Replacements in a nanobody against a Salinisphaera protein

The target is a plasmid stabilization system protein from Salinisphaera sp.

Target sequence: MQAAKLKPYPWKRLWRTFAAGTVVQIEFLRAARAEAREQAAYYQEIEAGLDECFIDELDRILALLSAYPAIGQRIAEDVRRLDLTGFPHAVVYRLEQGRLLILAISHHRRRPGYWRGRLSN

Starting nanobody and first reference, numbered sequentially along the chain: QVQLQESGGGLVQAGGSLRLSCAASGNINSINSYGWYRQAPGKERELVAGIRLFGRTYYADSVKGRFTISRDNAKNTVYLQMNSLKPEDTAVYYCAVNLGGWTNWGEPADYWGQGTQVTVSS

Every structure and every verdict on binding here comes from computation rather than experiment.

Design 1. We begin in the binder's CDR2 with R52→S, and honestly, the prediction looks like a big step backward. In the reference, R52 lies against D59 on a target helix and forms a salt bridge with it. Serine has neither the reach nor the charge to do that, which probably explains why the model no longer finds a convincing way to dock the nanobody.

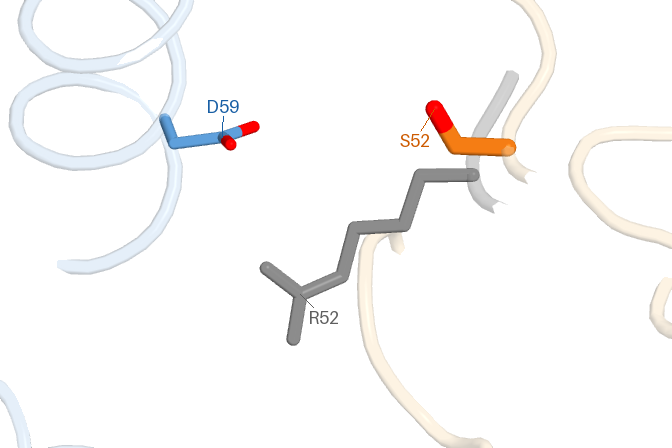
R52→S beside target D59, with the old side chain in gray, the new one in orange and target residues in blue. Only one of the repeated predictions is pictured each time, with dashes for its possible hydrogen bonds; a bond that most other predictions lack is treated as absent in the text.

Design 2. Two positions along, we have F54→W, and in silico, affinity falls far below that of the reference. The binder's F54 nestles among target F28, R33, A36, R37 and L58, where a strand meets the helices. Tryptophan is also aromatic, but it yields no reliable complex, so its larger double ring may not fit there.

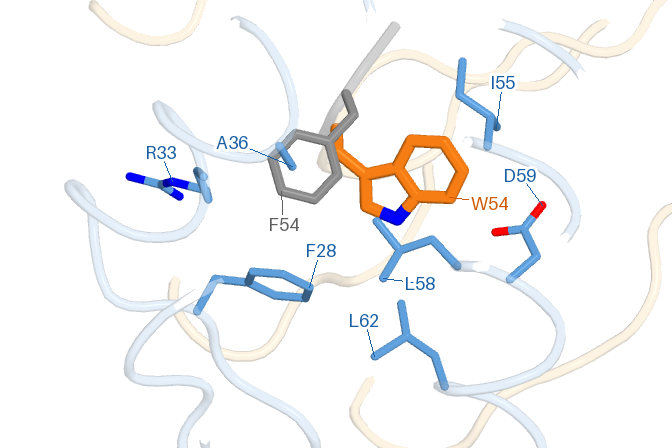
F54→W among target F28, R33, A36, I55, L58, D59 and L62.

Design 3. Predicted binding by the R56→I + G101→S variant trails the reference badly. The binder's R56, in CDR2, makes a salt bridge with target D56, while G101 in CDR3 just grazes target V24, Q25, I26 and S66. Isoleucine removes a charge, and serine adds a side chain where there may be little room. Either could account for the lack of a dependable pose.

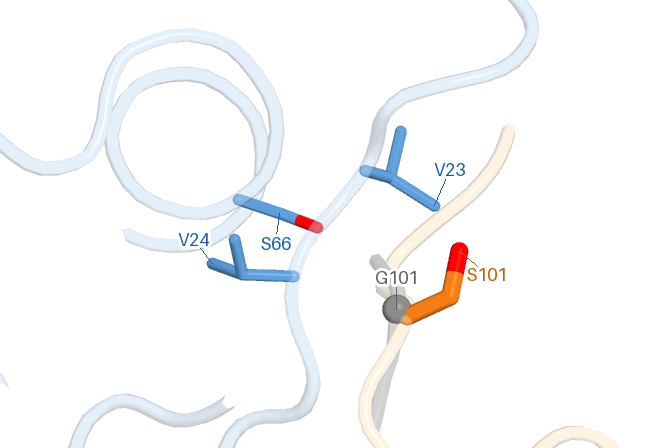
G101→S near target V23, V24 and S66, with the variant laid onto the earlier design's pose.

Design 4. The L53→I + E107→G variant, set against the reference, is a stronger predicted binder. In CDR2, isoleucine rests on target F28 and R33 just as leucine does, and CDR3 position 107 has no lasting target contact before or after. The one gain is that the binder's R56 now leans on target D59. Removing a negative charge might help near an acidic helix, but the contacts do not tell us which replacement matters. Both go into the new reference.

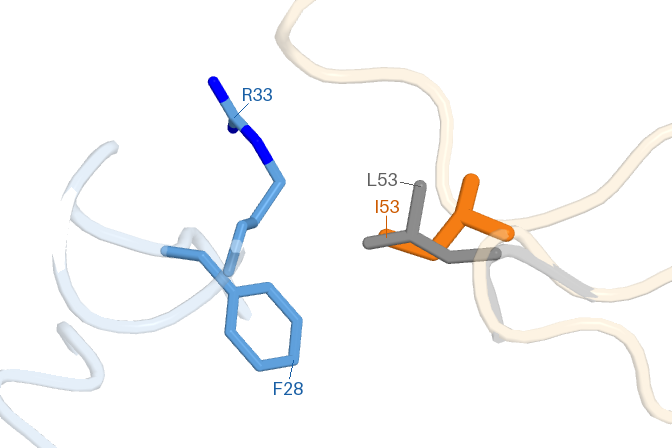
L53→I beside target F28 and R33, with the old binder laid onto the new pose.

Design 5. With W102→Y + P108→Y, both in CDR3, modelled binding worsens sharply. The binder's W102 covers target F28, D59, L62 and A63, and hydrogen-bonds to D59 and, through backbone, to S66. P108 makes no regular contact, though a proline can set the shape of a loop. The variant cannot be placed with confidence, and we cannot separate the change of ring from the loss of proline.

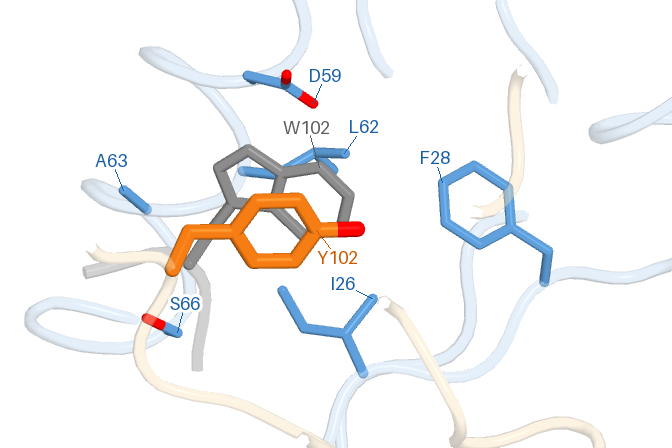
W102→Y among target I26, F28, D59, L62, A63 and S66.

Design 6. The sequence containing R56→S + G100→L is expected to bind much more loosely. By now the binder's R56 forms salt bridges with both target D56 and D59, and serine can make neither. Meanwhile, leucine brings bulk to CDR3 where G100 only brushes target Q25 and I26. No trustworthy pose emerges, and as in design 3, losing the arginine is confounded with filling in a glycine.

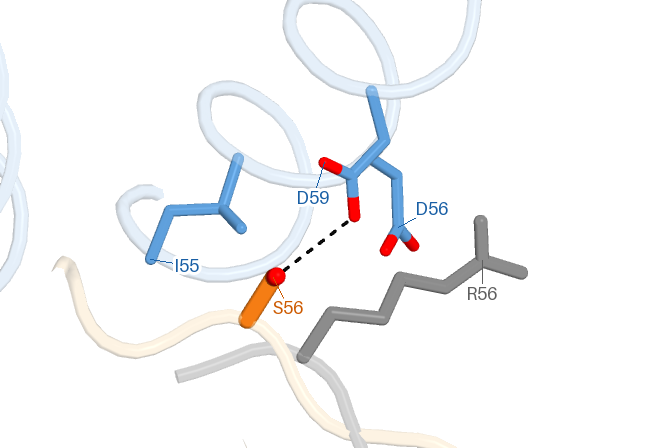
R56→S beside target I55, D56 and D59.

Design 7. Now take F54→Q, which honestly looks like a major setback in the prediction. Glutamine puts a flexible, polar side chain where the binder's ring meets target F28, A36, L58 and the arginines R33 and R37, and the docking becomes uncertain. Together with design 2, this suggests a site that selects for both the size and the nonpolar face of phenylalanine.

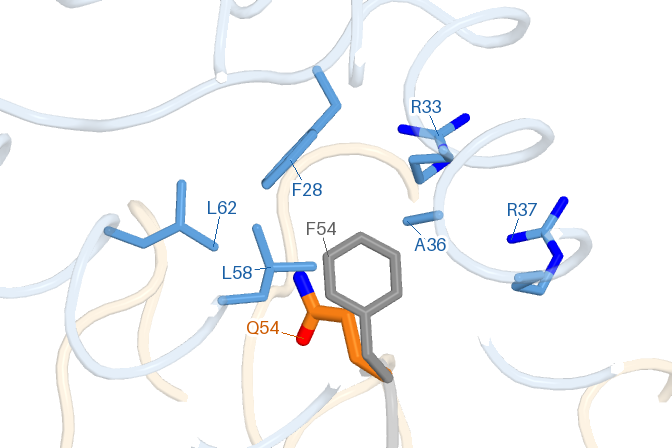
F54→Q among target F28, R33, A36, R37, L58 and L62, with the variant laid onto the earlier design's pose.

Design 8. With W102→T, affinity in silico improves over the reference. Threonine gives up the tryptophan's packing and hydrogen bonds, and only skims target D59 and A63. But the whole binder shifts. In CDR1, N27 gains a hydrogen bond to target Q25 and N29 settles against target E27, while the binder's F54 reaches target I55. The binder's R56 loses its packing on target D59, and T103 leaves target V23. Perhaps the smaller residue lets the nanobody sit better overall, and this becomes our reference.

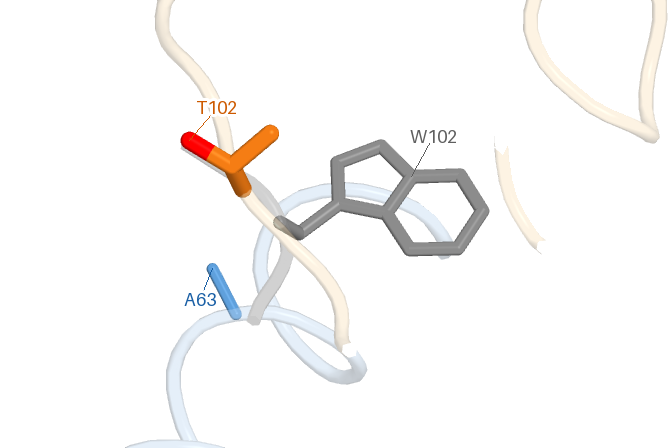
W102→T near target A63, with the old binder laid onto the new pose.

Design 9. Computed binding by the I53→L + T102→W variant, which restores two starting residues, falls short of the reference. Leucine touches target R33 as well as F28, and tryptophan recovers its broad contacts and hydrogen bonds. Yet the pose moves, and the binder's N27, N29 and L99 lose contacts with target Q25 and E27. Although two things change here, the result agrees with design 8: a large residue at 102 seems to come at the expense of the target's strand.

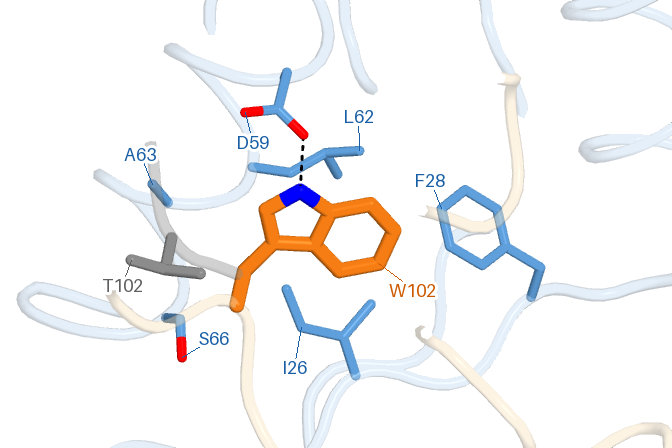
T102→W among target I26, F28, D59, L62, A63 and S66.

Design 10. The G100→A variant, compared with the reference, is predicted to be a weaker binder. Glycine lightly touches target V24 and S66, whereas the added methyl presses on target I26 and the binder moves. Its N27 and N29 find new hydrogen bonds to target E27 and F28. However, N29 loses its packing on target E27, N32 its bond to the target I26 backbone, and I53 its contact with target F28. Even a methyl may be too much here, which would also fit design 6.

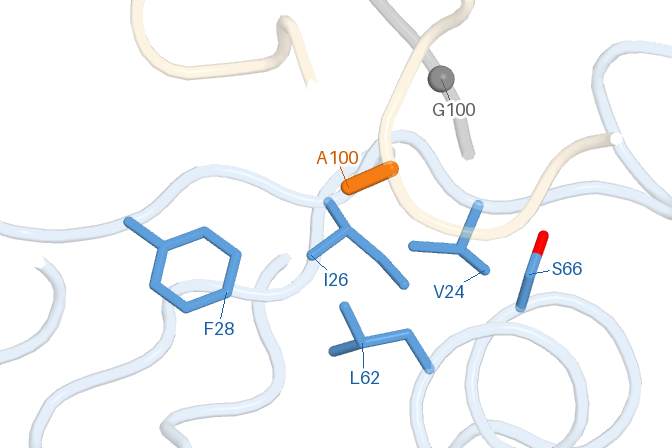
G100→A among target V24, I26, F28, L62 and S66.

Design 11. Back in CDR2, predicted binding with R52→N + Y58→D deteriorates severely, and no credible pose remains. Neutral asparagine cannot keep the salt bridge from the binder's R52 to target D59. The binder's Y58 has no consistent target contact, though aspartate there adds a negative charge. Design 1 suggests that losing the arginine could be enough, but we cannot rule out an effect of the aspartate.

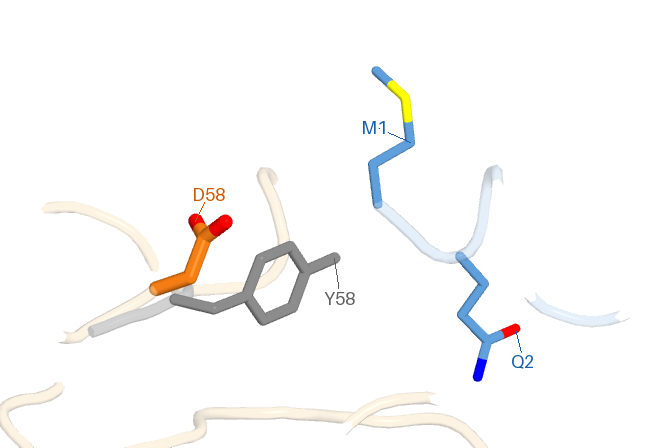
Y58→D with target M1 and Q2, the variant laid onto the earlier design's pose.

Design 12. The sequence containing T103→Q is modelled as binding far less tightly. In the reference, this CDR3 threonine rests against target R60, and with glutamine the model cannot settle on a complex. One lost contact hardly explains so large a drop. The short, branched threonine may help shape the loop, but that is a guess.

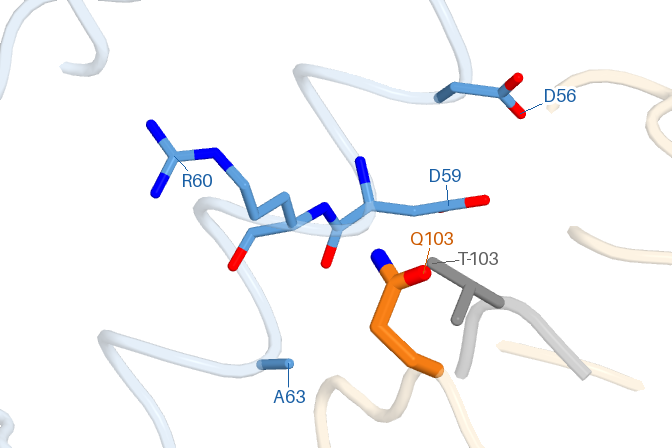
T103→Q near target D56, D59, R60 and A63.

Design 13. We turn to CDR1 and N32→L, and honestly, the prediction looks like an improvement. Asparagine hydrogen-bonds to the backbone of target I26, while leucine packs against that residue instead. The pose shifts, costing the binder's L99 its backbone hydrogen bond with the same I26. Nonpolar contact with this hydrophobic part of the strand apparently outweighs the two lost bonds, and we carry L32 forward.

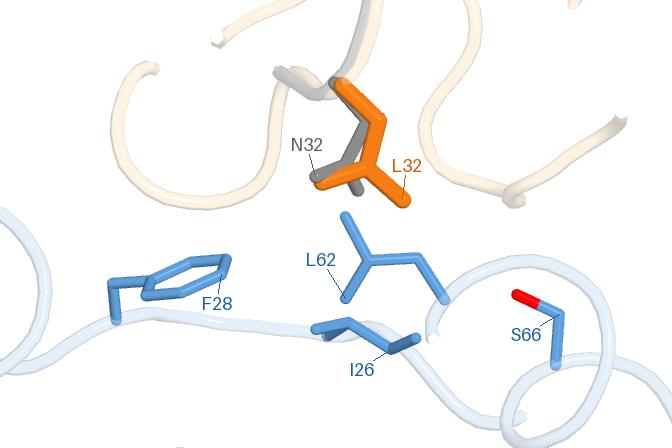
N32→L among target I26, F28, L62 and S66, with the old binder laid onto the new pose.

Design 14. In silico, the affinity of the L99→S + D110→H variant rises above that of the reference. Both replacements are in CDR3. Serine keeps the contact with target Q25 and regains the backbone pairing with target I26. Histidine just reaches target V23 and Q25, where aspartate has no stable contact. As the pose adjusts, the binder's N27 moves its hydrogen bond from target Q25 to E27, and N29 bonds to the target's F28 backbone and R33, although the binder's R56 slips off target I55. Better pairing along the strand is a plausible cause, but neither replacement can claim it alone. Both join the reference.

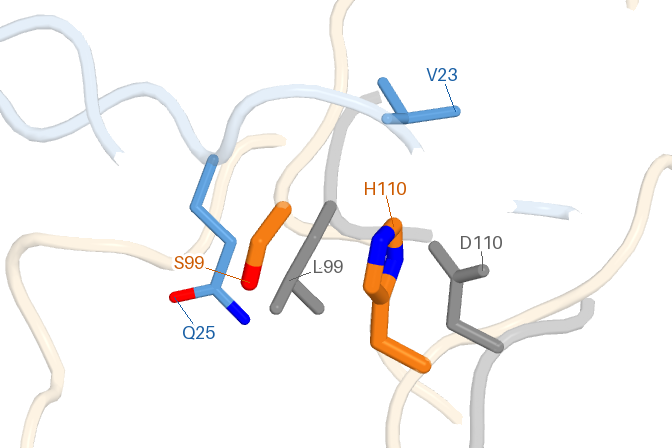
L99→S + D110→H beside target V23 and Q25.

Design 15. Predicted binding by the L32→N variant lags behind the reference. The binder's leucine now lies against both target I26 and F28. Asparagine trades that for its old hydrogen bond to the I26 backbone, and the binder's F54 loses contact with target R37. So in a second setting, this position appears to prefer hydrophobic packing to a polar bond.

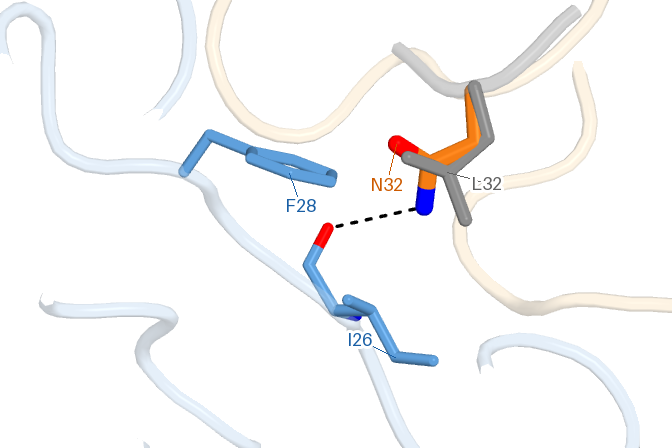
L32→N beside target I26 and F28.

Design 16. The L32→G + S99→Q variant, set against the reference, is expected to be a much weaker binder, with no well-defined pose. Glycine removes the side chain that covers target I26 and F28. Glutamine lengthens a residue that sits against target Q25 and pairs with the I26 backbone. Designs 13 and 15 make the missing leucine a reasonable suspect, but glutamine may contribute.

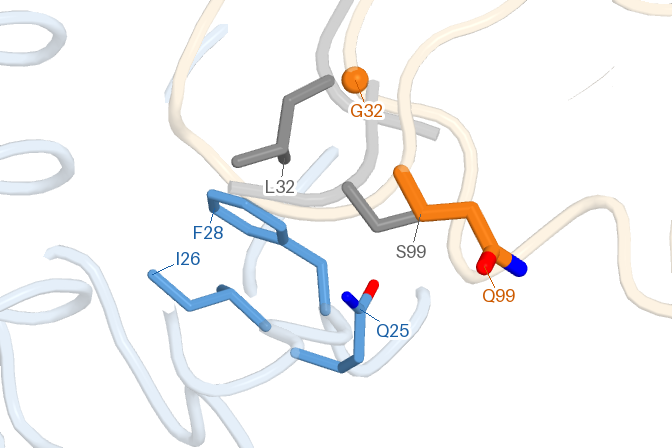
L32→G + S99→Q beside target Q25, I26 and F28.

The best overall is design 14, which carries N32→L + L53→I + L99→S + W102→T + E107→G + D110→H. It has a confidently modelled interface and is predicted to bind far better than the starting nanobody.

Its sequence is: QVQLQESGGGLVQAGGSLRLSCAASGNINSILSYGWYRQAPGKERELVAGIRIFGRTYYADSVKGRFTISRDNAKNTVYLQMNSLKPEDTAVYYCAVNSGGTTNWGGPAHYWGQGTQVTVSS

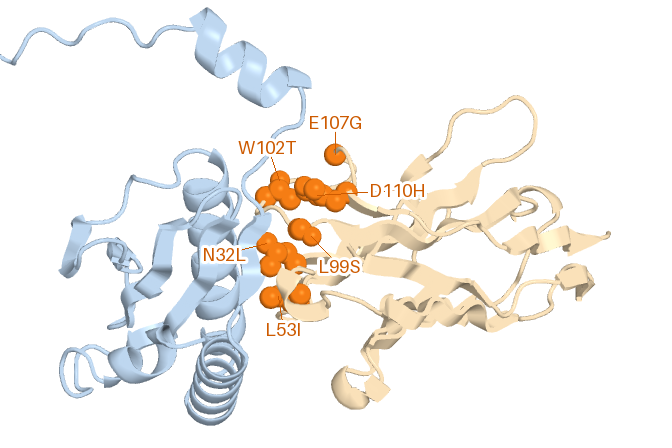
The whole final complex, with the target in pale blue, the binder in pale orange and side chains that differ from the start as orange spheres.

So what does this target want? Along its strand, from Q25 to F28, the predictions favor hydrogen bonds from the binder's N27, N29 and Y111, and backbone pairing from N29 and S99. They also favor nonpolar cover for target I26 and F28, supplied by the binder's L32 and I53. Between strand and helices, they favor phenylalanine at binder position 54 over a larger ring or a polar side chain.

Facing the acidic helix, the predictions favor arginine at binder position 52 for target D59. Arginine at 56 for target D56 and glycine at 101 near target S66 also look worth keeping, although neither is tested alone. Elsewhere in CDR3, they favor glycine at 100 and threonine at 102 and 103. What they discourage is removing those positive charges or adding bulk to that stretch of the loop, even when a big side chain makes more contacts of its own.